The target is a thioesterase from Flavobacteriales.

Target sequence: MVVSTCKIRIRYAETDQMGYCYYGNYSAFLEMGRVEALRDLGIRYRDLEKSGIMLPVSTLEINYRIPLRYDEIITVETTIFDFPEGTRIKFDNKIFNEKGDLASTAKVVLVFASVKTGKPVSVPREISTILKPHF

Starting binder sequence: GRRILWENMRIVAEPIRGEANGLRLFKFSSELTVEDDDGNEYEEERSDLITAVSIDSAVLIYARRLEQ

This is the structural model for those sequences.
């Protein structure tokens, strides 16, 4: 499996007047996590796009347990449990607050798609080759 | 009124179809814990259909609607 972590400081603009991070901003943290996970493997979104492949989100599930607060440094853990087959890649996320408590979990499915047609395509061979040693 | 208790919320989003001009249609569903004016807590289910350019934009719209 692939596991990656990154740290993010919650900014004032991301919080409501009570200092709680707005629900809608959590998806951006998840994206930062999976972008970093792929980058750690040498896979960059911009290189995929230059090759004519985009990676849109197909499904998203976010569970909220503990609020994230202004100025906390949170940890976003991104895991790829399953070797991607077909057209999809799955990411599992855990977000820990500054104290280390599990604040949120998520499951995100992305689809490899042609920029030209918008239709799903098979996981690129280069991507499969990079991922295979981890499974 | 009523208010959403922050710590007991689940949001699920999935695309339904593409729309014209690069827009996409997303189905959102969520399970919420809500507190009424009398302090009673109960579970509530919400759903919505949101058109947006991306899932991230759609989540922002949906989250705003939940807080109203």
């Amino acid at each position: 499996m692939v596991v990656s972590t990154c740290k993010i400081r919650i900014r004032y603009a991301e919080t409501d007047q009570m200092g709680y991070c707005y629900y809608g901003n959590y998806s951006a943290f998840l994206e930062m996590g999976r972008v970093e996970a792929l980058r750690d493997l040498g896979i960059r979104y911009r290189d995929l796009e230059k090759s004519g492949i985009m990676l849109p989100v197909s499904t998203l599930e976010i569970n909220y347990r503990i609020p994230l607060r202004y100025d906390e440094i949170i940890t976003v853990e991104t895991t790829i449990f399953d070797f991607p087959e077909g057209t999809r890649i799955k990411f599992d996320n855990k977000i820990f607050n500054e104290k280390g408590d599990l604040a949120s979990t998520a499951k995100v499915v992305l689809v490899f798609a042609s920029v030209k047609t918008g239709k799903p395509v098979s996981v690129p061979r280069e991507i499969s080759t990079i991922l295979k040693p981890h499974f | 009124g009523r208010r959403i208790l922050w710590e007991n919320m689940r949001i699920v989003a999935e695309p339904i179809r593409g729309e014209a001009n690069g827009l996409r249609l997303f189905k959102f569903s969520s399970e919420l814990t809500v507190e009424d004016d009398d302090g009673n807590e109960y579970e509530e289910e919400r759903s919505d259909l949101i058109t947006a350019v991306s899932i991230d934009s759609a989540v922002l719209i949906y989250a705003r609607r939940l807080e109203q």

All structures and binding outcomes here are computational predictions and have not been measured by experiment.

The first variant, Trp6→Met, scores about level with the starting binder, which remains the working design. Trp6 sits in a binder loop and lies against the target's Tyr20, Cys21, Tyr23, Tyr26 and Pro67. The slimmer methionine reaches only Tyr23 and Pro67. Since the other contacts go at no apparent cost, the large indole ring seems to contribute less than its footprint suggests.

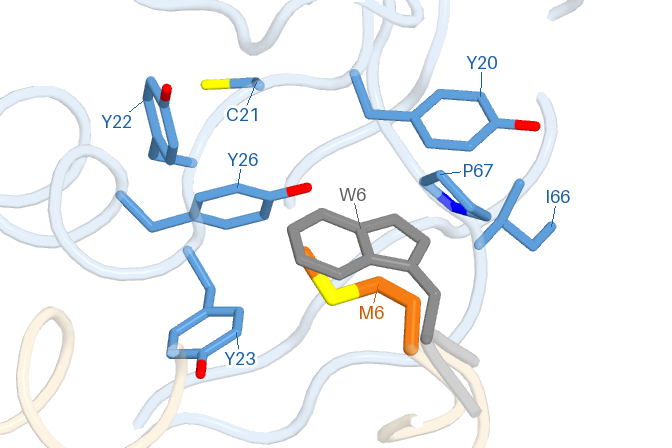
Trp6→Met near target Tyr20, Tyr23, Tyr26 and Pro67, with the old side chain in gray, the new one in orange and target residues in blue. Only one of the repeated predictions is pictured each time, with dashes for its possible hydrogen bonds; some don't hold up in repeat predictions, and the text doesn't count them.

Arg10→Tyr, in the binder's first strand, leaves predicted binding essentially unchanged and is not kept. Arginine forms a salt bridge with target Glu61 and rests against Asn63, while tyrosine retains only the Asn63 contact. The charge pair therefore appears dispensable, at least with an aromatic ring in its place.

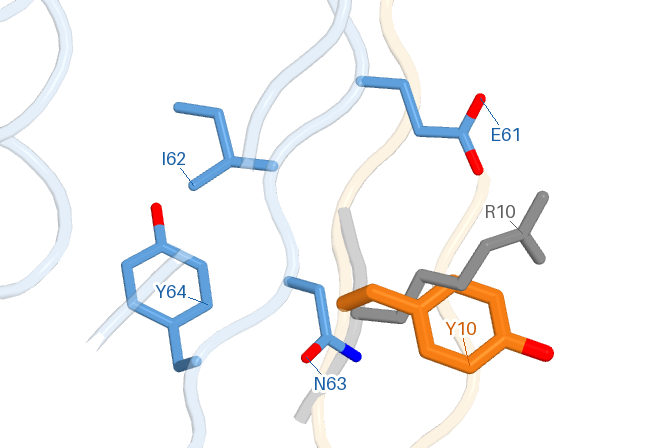
Arg10→Tyr beside target Glu61, Ile62, Asn63 and Tyr64.

Ala13→Phe scores below the working design. Ala13, further along the first strand, makes a main-chain hydrogen bond with the backbone of target Leu60, as paired β-strands do. With phenylalanine, the binder can no longer be placed reliably on the target. The ring may crowd the pairing, but there are no dependable new contacts to confirm this.

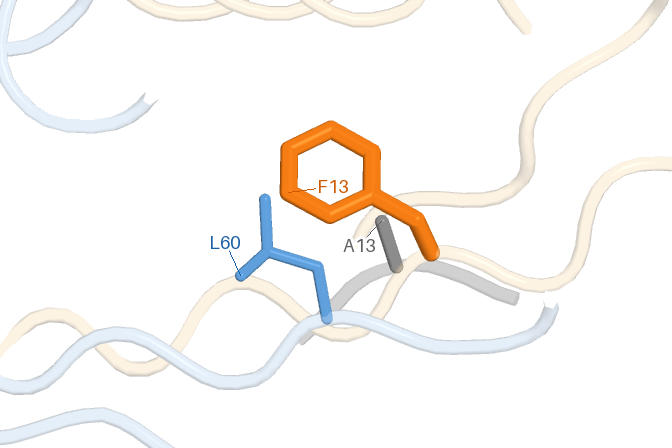
Ala13→Phe with target Leu60.

With Ala13→Asp, predicted binding is reduced. The binding arrangement again becomes uncertain, including the backbone bond to target Leu60. Aspartate is much smaller than phenylalanine, so bulk alone is an unlikely explanation for both results. Its charge and low preference for β-strands may matter, and alanine stays.

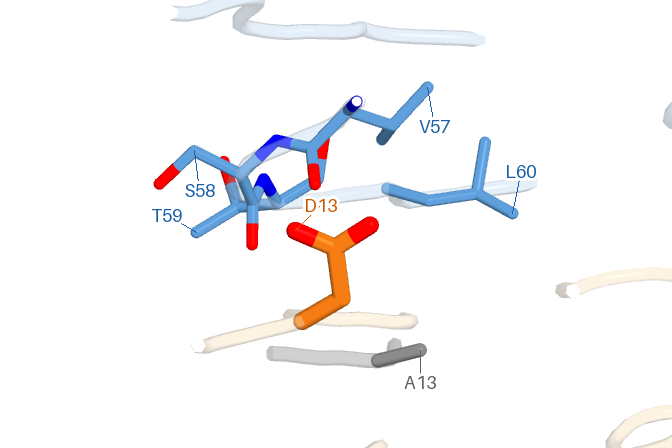
Ala13→Asp, superimposed on the earlier design's pose, with target Val57 through Leu60.

Trp6→Gln scores far above the starting binder and becomes the working design. Of the tryptophan's target contacts, glutamine keeps Tyr23 and Pro67, just as methionine does, so removing the ring cannot by itself explain the gain. Other parts of the binder now engage target Tyr23. Ile11 of the first strand touches it, and in the helix both Glu67 and the backbone of Ala63 hydrogen-bond to it, while Glu67 leaves target Tyr22. A polar residue in the loop may let strand and helix settle more closely around Tyr23.

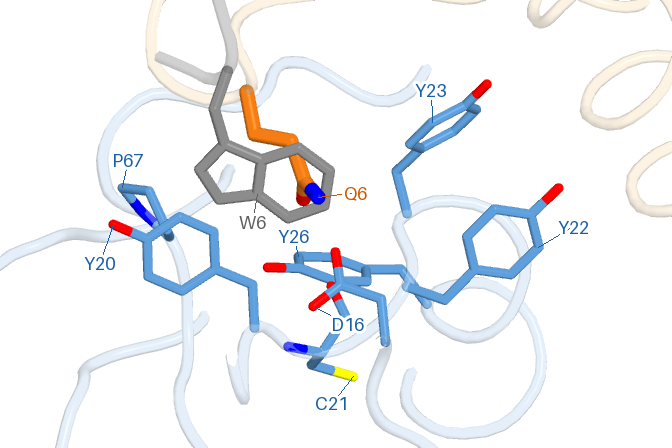
Trp6→Gln among target Tyr20, Cys21, Tyr23, Tyr26 and Pro67.

The double substitution Ala13→Glu/Arg24→Ser greatly reduces predicted binding and is dropped. In the working design, Ala13 pairs with target Leu60, and Arg24 reaches from the binder's second strand to hydrogen-bond with the backbone of target Val57. The variant has no trustworthy placement on the target. The result fits the earlier losses at position 13, but the damage cannot be divided between the two substitutions.

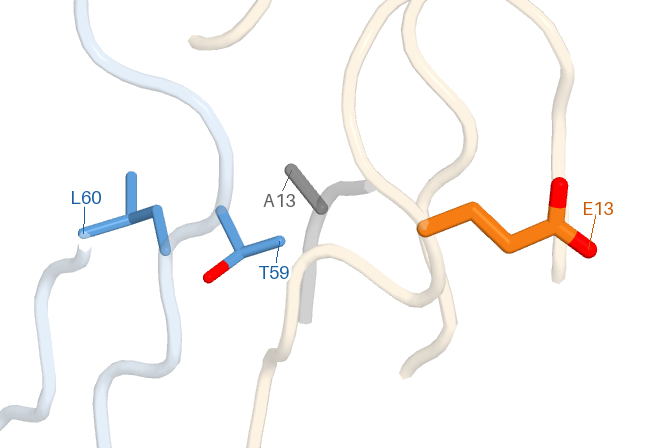
Ala13→Glu, overlaid on the earlier design's pose, next to target Thr59 and Leu60.

Val12→Arg makes no appreciable difference to predicted binding, so valine is retained. This first-strand residue lies against target Glu61, and arginine keeps that contact while adding a salt bridge. However, binder Arg10 loses its own bridge to Glu61, now simply touching it and hydrogen-bonding to Asn63, and binder Pro15 loses contact with target Thr59. The salt bridge in effect passes from one arginine to another, which probably explains the lack of a net gain.

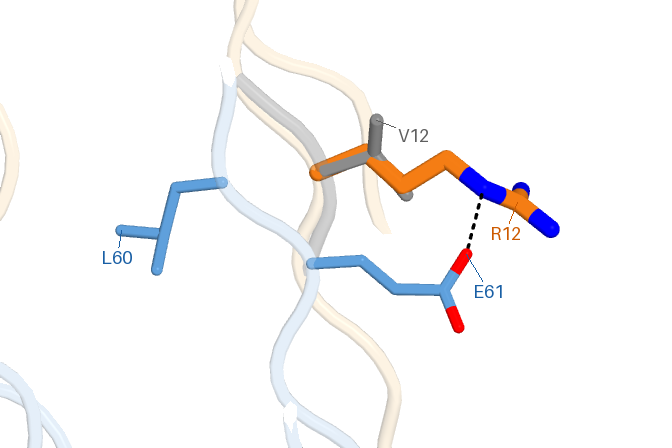
Val12→Arg alongside target Leu60 and Glu61.

Glu14→Leu scores far below the working design. Glu14, also in the first strand, only grazes target Ser58 and Thr59, and leucine makes no lasting contact, yet the whole binder moves. Its Met9 leaves target Tyr23 and switches backbone partner from Tyr64 to Ile62, its Glu7 takes over Tyr64, and its Gln6 also loses Tyr23. The strand has thus slipped by two residues. A side chain with little direct contact can apparently help decide which register the strand adopts.

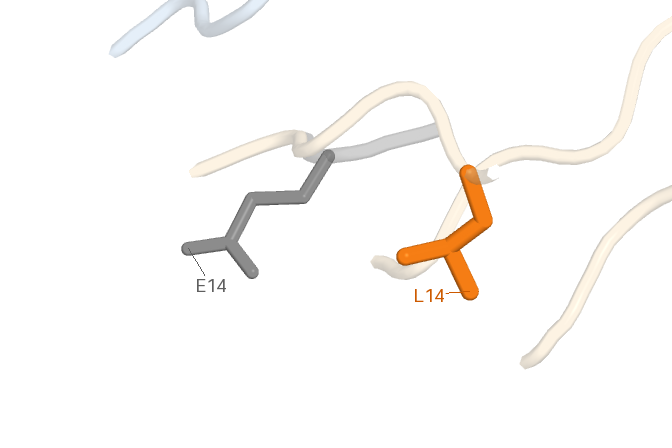
Glu14→Leu, with the old binder superimposed on the new pose and no target residue near enough to draw.

The more conservative Glu14→Asp reduces predicted binding, and glutamate stays. Aspartate lacks a stable contact where glutamate brushes target Ser58 and Thr59, and a similar slip follows. Binder Glu7 replaces Met9 opposite target Tyr64, while Ile4 meets target Tyr23 in place of Gln6 and Met9. Negative charge alone is evidently not enough, and glutamate's length or better fit to a strand may also count.

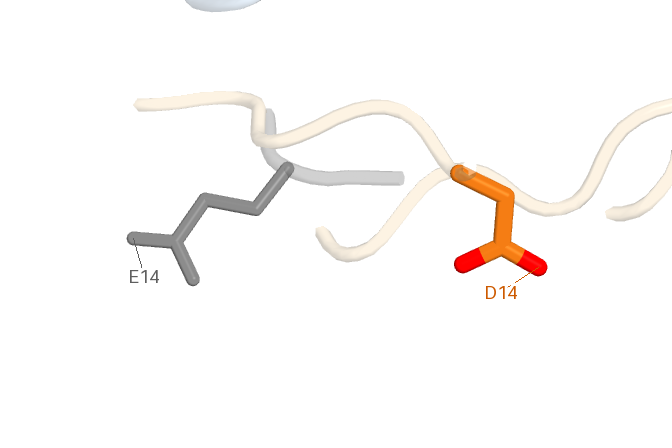
Glu14→Asp, with the old binder overlaid on the new pose and no target residue within drawing range.

Glu67→Gln, near the end of the binder helix, sharply reduces predicted binding. Glutamate lies against target Tyr23 and hydrogen-bonds to it, whereas glutamine rests against Tyr22 instead. The bond from the binder's Ala63 backbone to Tyr23 also disappears, and a new backbone bond between binder Asn8 and target Tyr64 does not compensate. The two side chains are nearly the same size, which points to the carboxylate, a strong hydrogen-bond acceptor, as the useful feature.

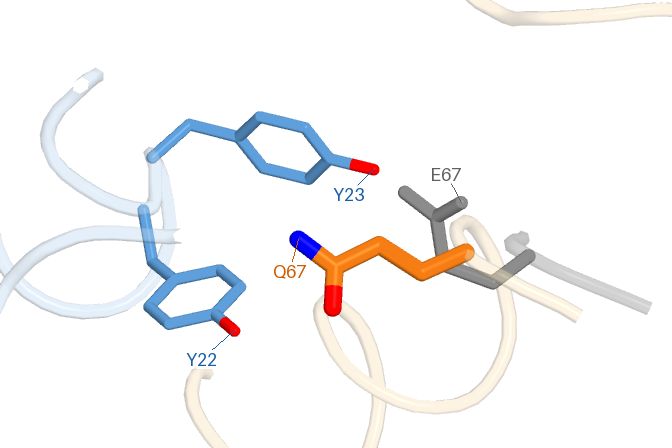
Glu67→Gln with target Tyr22 and Tyr23.

Asp56→Asn improves predicted binding and is carried forward. Asp56, early in the binder helix, hydrogen-bonds to target Ser27 but sits close to the negative charge of Glu31. Asparagine keeps the Ser27 bond, fits more snugly against that residue and also hydrogen-bonds to Glu31. The likely benefit is that a repulsive neighbor has become a hydrogen-bond donor. The same acid-to-amide change thus has opposite effects at the two ends of the helix, where the target partners differ.

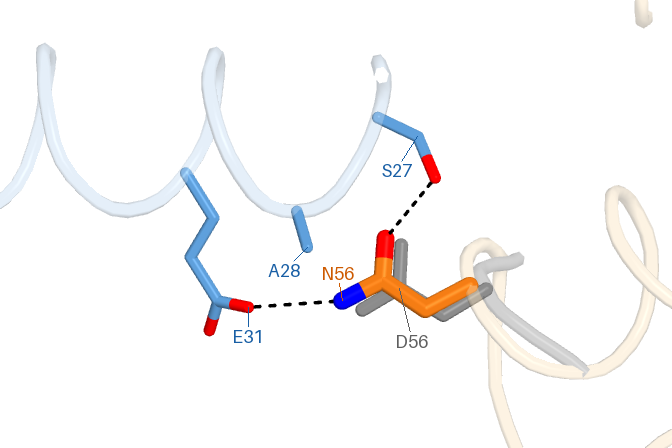
Asp56→Asn facing target Ser27, Ala28 and Glu31.

Met9→Leu/Glu67→Asp scores above the working design and replaces it. In the first strand, leucine reproduces methionine's contacts with target Tyr23 and Tyr64, including the backbone bond to Tyr64. In the helix, the shorter aspartate keeps the carboxylate and now touches and hydrogen-bonds to target Tyr22 as well as Tyr23. The visible change is at position 67, but neither substitution is tested alone, so the gain belongs to the pair.

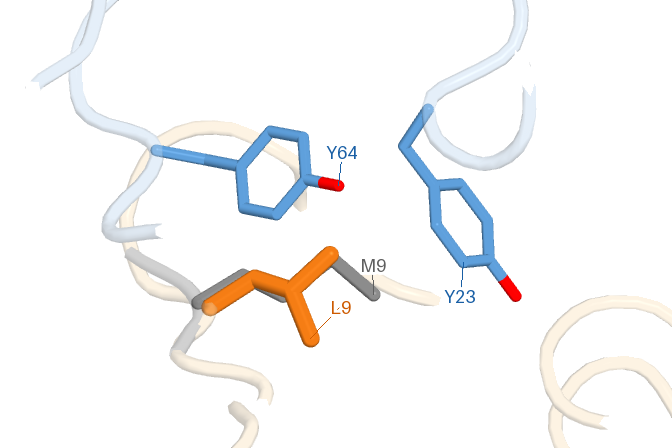
Met9→Leu against target Tyr23 and Tyr64.

On its own, Arg24→Ser scores below the working design and is set aside. Serine appears too short to span the gap from the second strand, and arginine's hydrogen bond to the backbone of target Val57 is lost. Binder Pro15 gains a contact with Val57 without making up the difference. In this setting, the long arginine probably helps secure that end of the target strand.

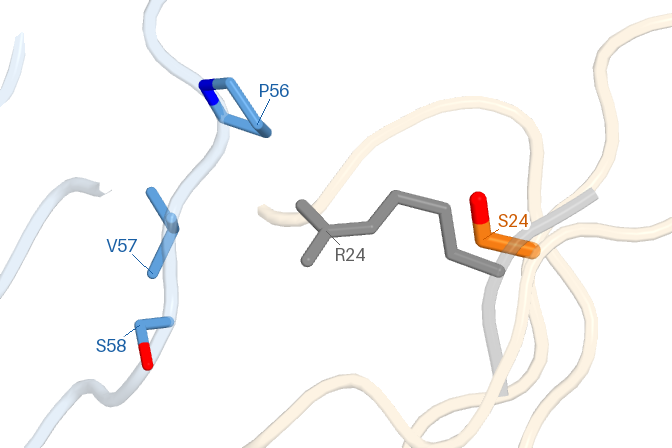
Arg24→Ser near target Pro56, Val57 and Ser58.

For Arg10→His/Ala63→Gln, predicted binding is reduced, and neither substitution is kept. Histidine trades the salt bridge with target Glu61 for a hydrogen bond and loses Asn63. Ala63 sits against target Tyr22 and Tyr23 with backbone hydrogen bonds to both, whereas glutamine lacks these bonds and touches Tyr23 and Gly24. The binder strand slips again, pairing Glu7 with target Tyr64 and Leu9 with Ile62. Binder Ile4 and Gln6 leave Tyr23, and Gln6 loses a bond it has by now formed with the backbone of target Cys21. Crowding at position 63 is plausible, although either substitution could be responsible.

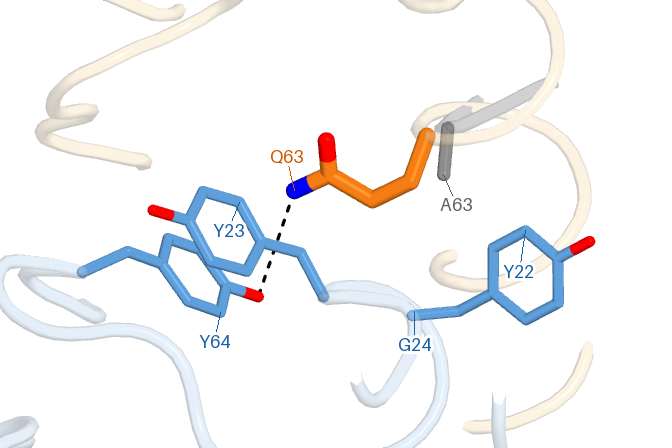
Ala63→Gln with target Tyr22, Tyr23, Gly24 and Tyr64.

Arg64→Met, in the helix, scores far below the working design. Arg64 has a backbone hydrogen bond to target Tyr22, while methionine holds no persistent target contact. The binder shifts, with Ile4 and Gln6 leaving target Tyr23, Gln6 moving from Cys21 to Arg65, and Glu7 pairing with Tyr64. Because methionine has the same backbone groups as arginine, the contacts do not explain why this side chain matters so much.

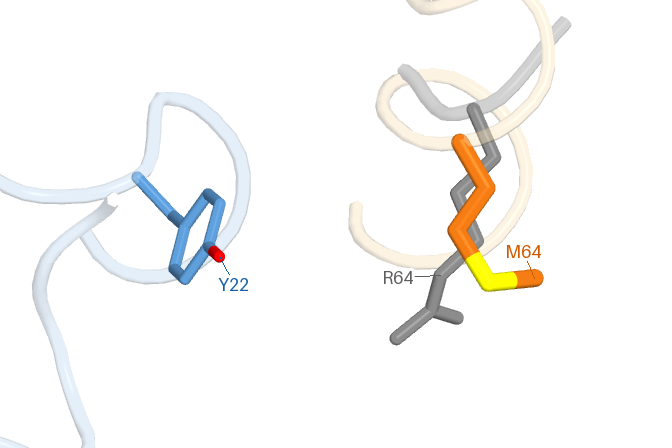
Arg64→Met beside target Tyr22.

With Pro15→Phe, predicted binding is improved, and the variant becomes the working design. Proline, in the first strand, touches target Ser58 but has no backbone NH to donate. Phenylalanine keeps the contact and adds a main-chain hydrogen bond with Ser58, extending the strand pairing. Binder Glu14 now rests against target Thr59 and Arg3 against Met18, while Glu7 loses target Pro67 and Arg24 gives up its bond to Val57. The gain may owe more to freeing the backbone than to the aromatic ring, though no other replacement tests this.

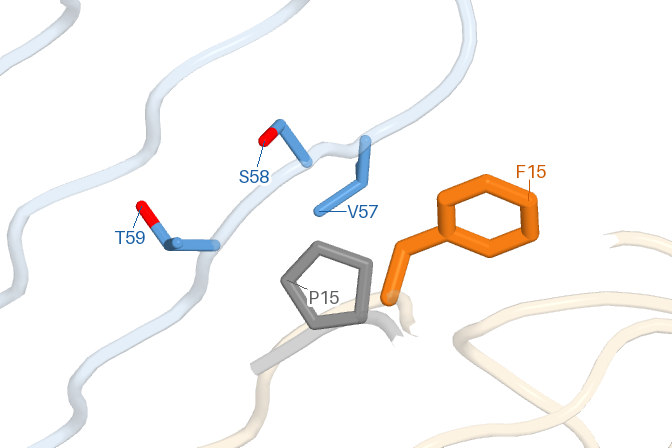
Pro15→Phe along target Val57, Ser58 and Thr59.

Phe26→Trp/Arg64→His scores on a par with the working design and is not adopted. At position 26 in the second strand, either ring only skims target Val57. Histidine preserves the backbone bond to target Tyr22 and also leans against that residue. Compared with the methionine result, this suggests that position 64 can accept another polar side chain, although the two substitutions could be offsetting each other.

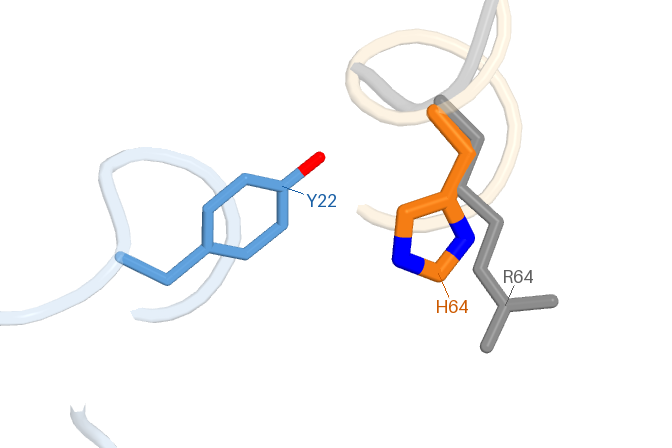
Arg64→His next to target Tyr22.

Ala20→Pro leaves predicted binding about the same, and alanine is kept. Position 20 lies at the far end of the first strand, where neither residue makes sustained contact with the target. Proline is probably tolerated here because this stretch of backbone takes no part in pairing with the target.

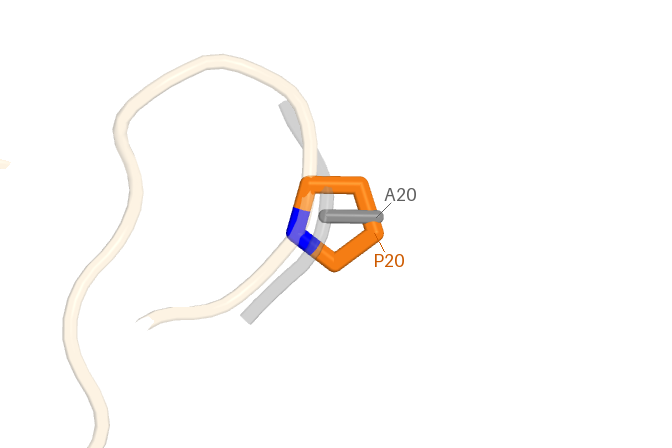
Ala20→Pro, with no target residue close enough to show.

The best design overall carries Trp6→Gln/Met9→Leu/Pro15→Phe/Asp56→Asn/Glu67→Asp. It scores far above the starting binder, and its interface is predicted with confidence.

Final binder sequence: GRRILQENLRIVAEFIRGEANGLRLFKFSSELTVEDDDGNEYEEERSDLITAVSINSAVLIYARRLDQ

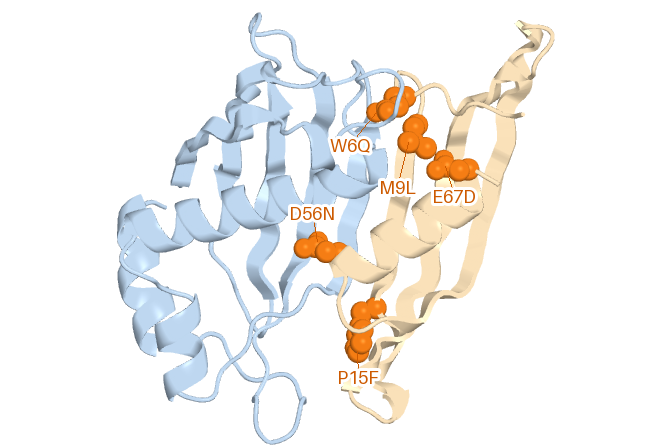
The final complex, with the target in pale blue, the binder in pale orange and the side chains that differ from the start as orange spheres.

Against this target, the predictions favor a binder strand that pairs in a fixed register, with binder positions 9, 11, 13 and 15 bonded to the backbones of target Tyr64, Ile62, Leu60 and Ser58. The favored strand has hydrophobic side chains at 9 and 11 against target Tyr23 and Tyr64, a small alanine at 13, glutamate at 14, and a residue with a free backbone NH, such as phenylalanine, at 15. In the preceding loop, glutamine at 6 is preferred to tryptophan or methionine.

On the helix, the models place hydrophobic Ile55 against target Val57 and Leu60, and binder Val59 and Leu60 over target Gly24. They favor a neutral hydrogen-bond donor at 56 facing target Ser27 and Glu31, and a carboxylate at 67 for target Tyr22 and Tyr23, probably supported by a small residue at 63 and a polar one at 64. They argue against bulky or acidic residues at 13, leucine or aspartate at 14, serine in place of Arg24, a negative charge beside target Glu31, methionine at 64 and an amide at 67. Removing or relocating the salt bridge to target Glu61 changes little, whereas every variant that slips the strand out of register has reduced predicted binding.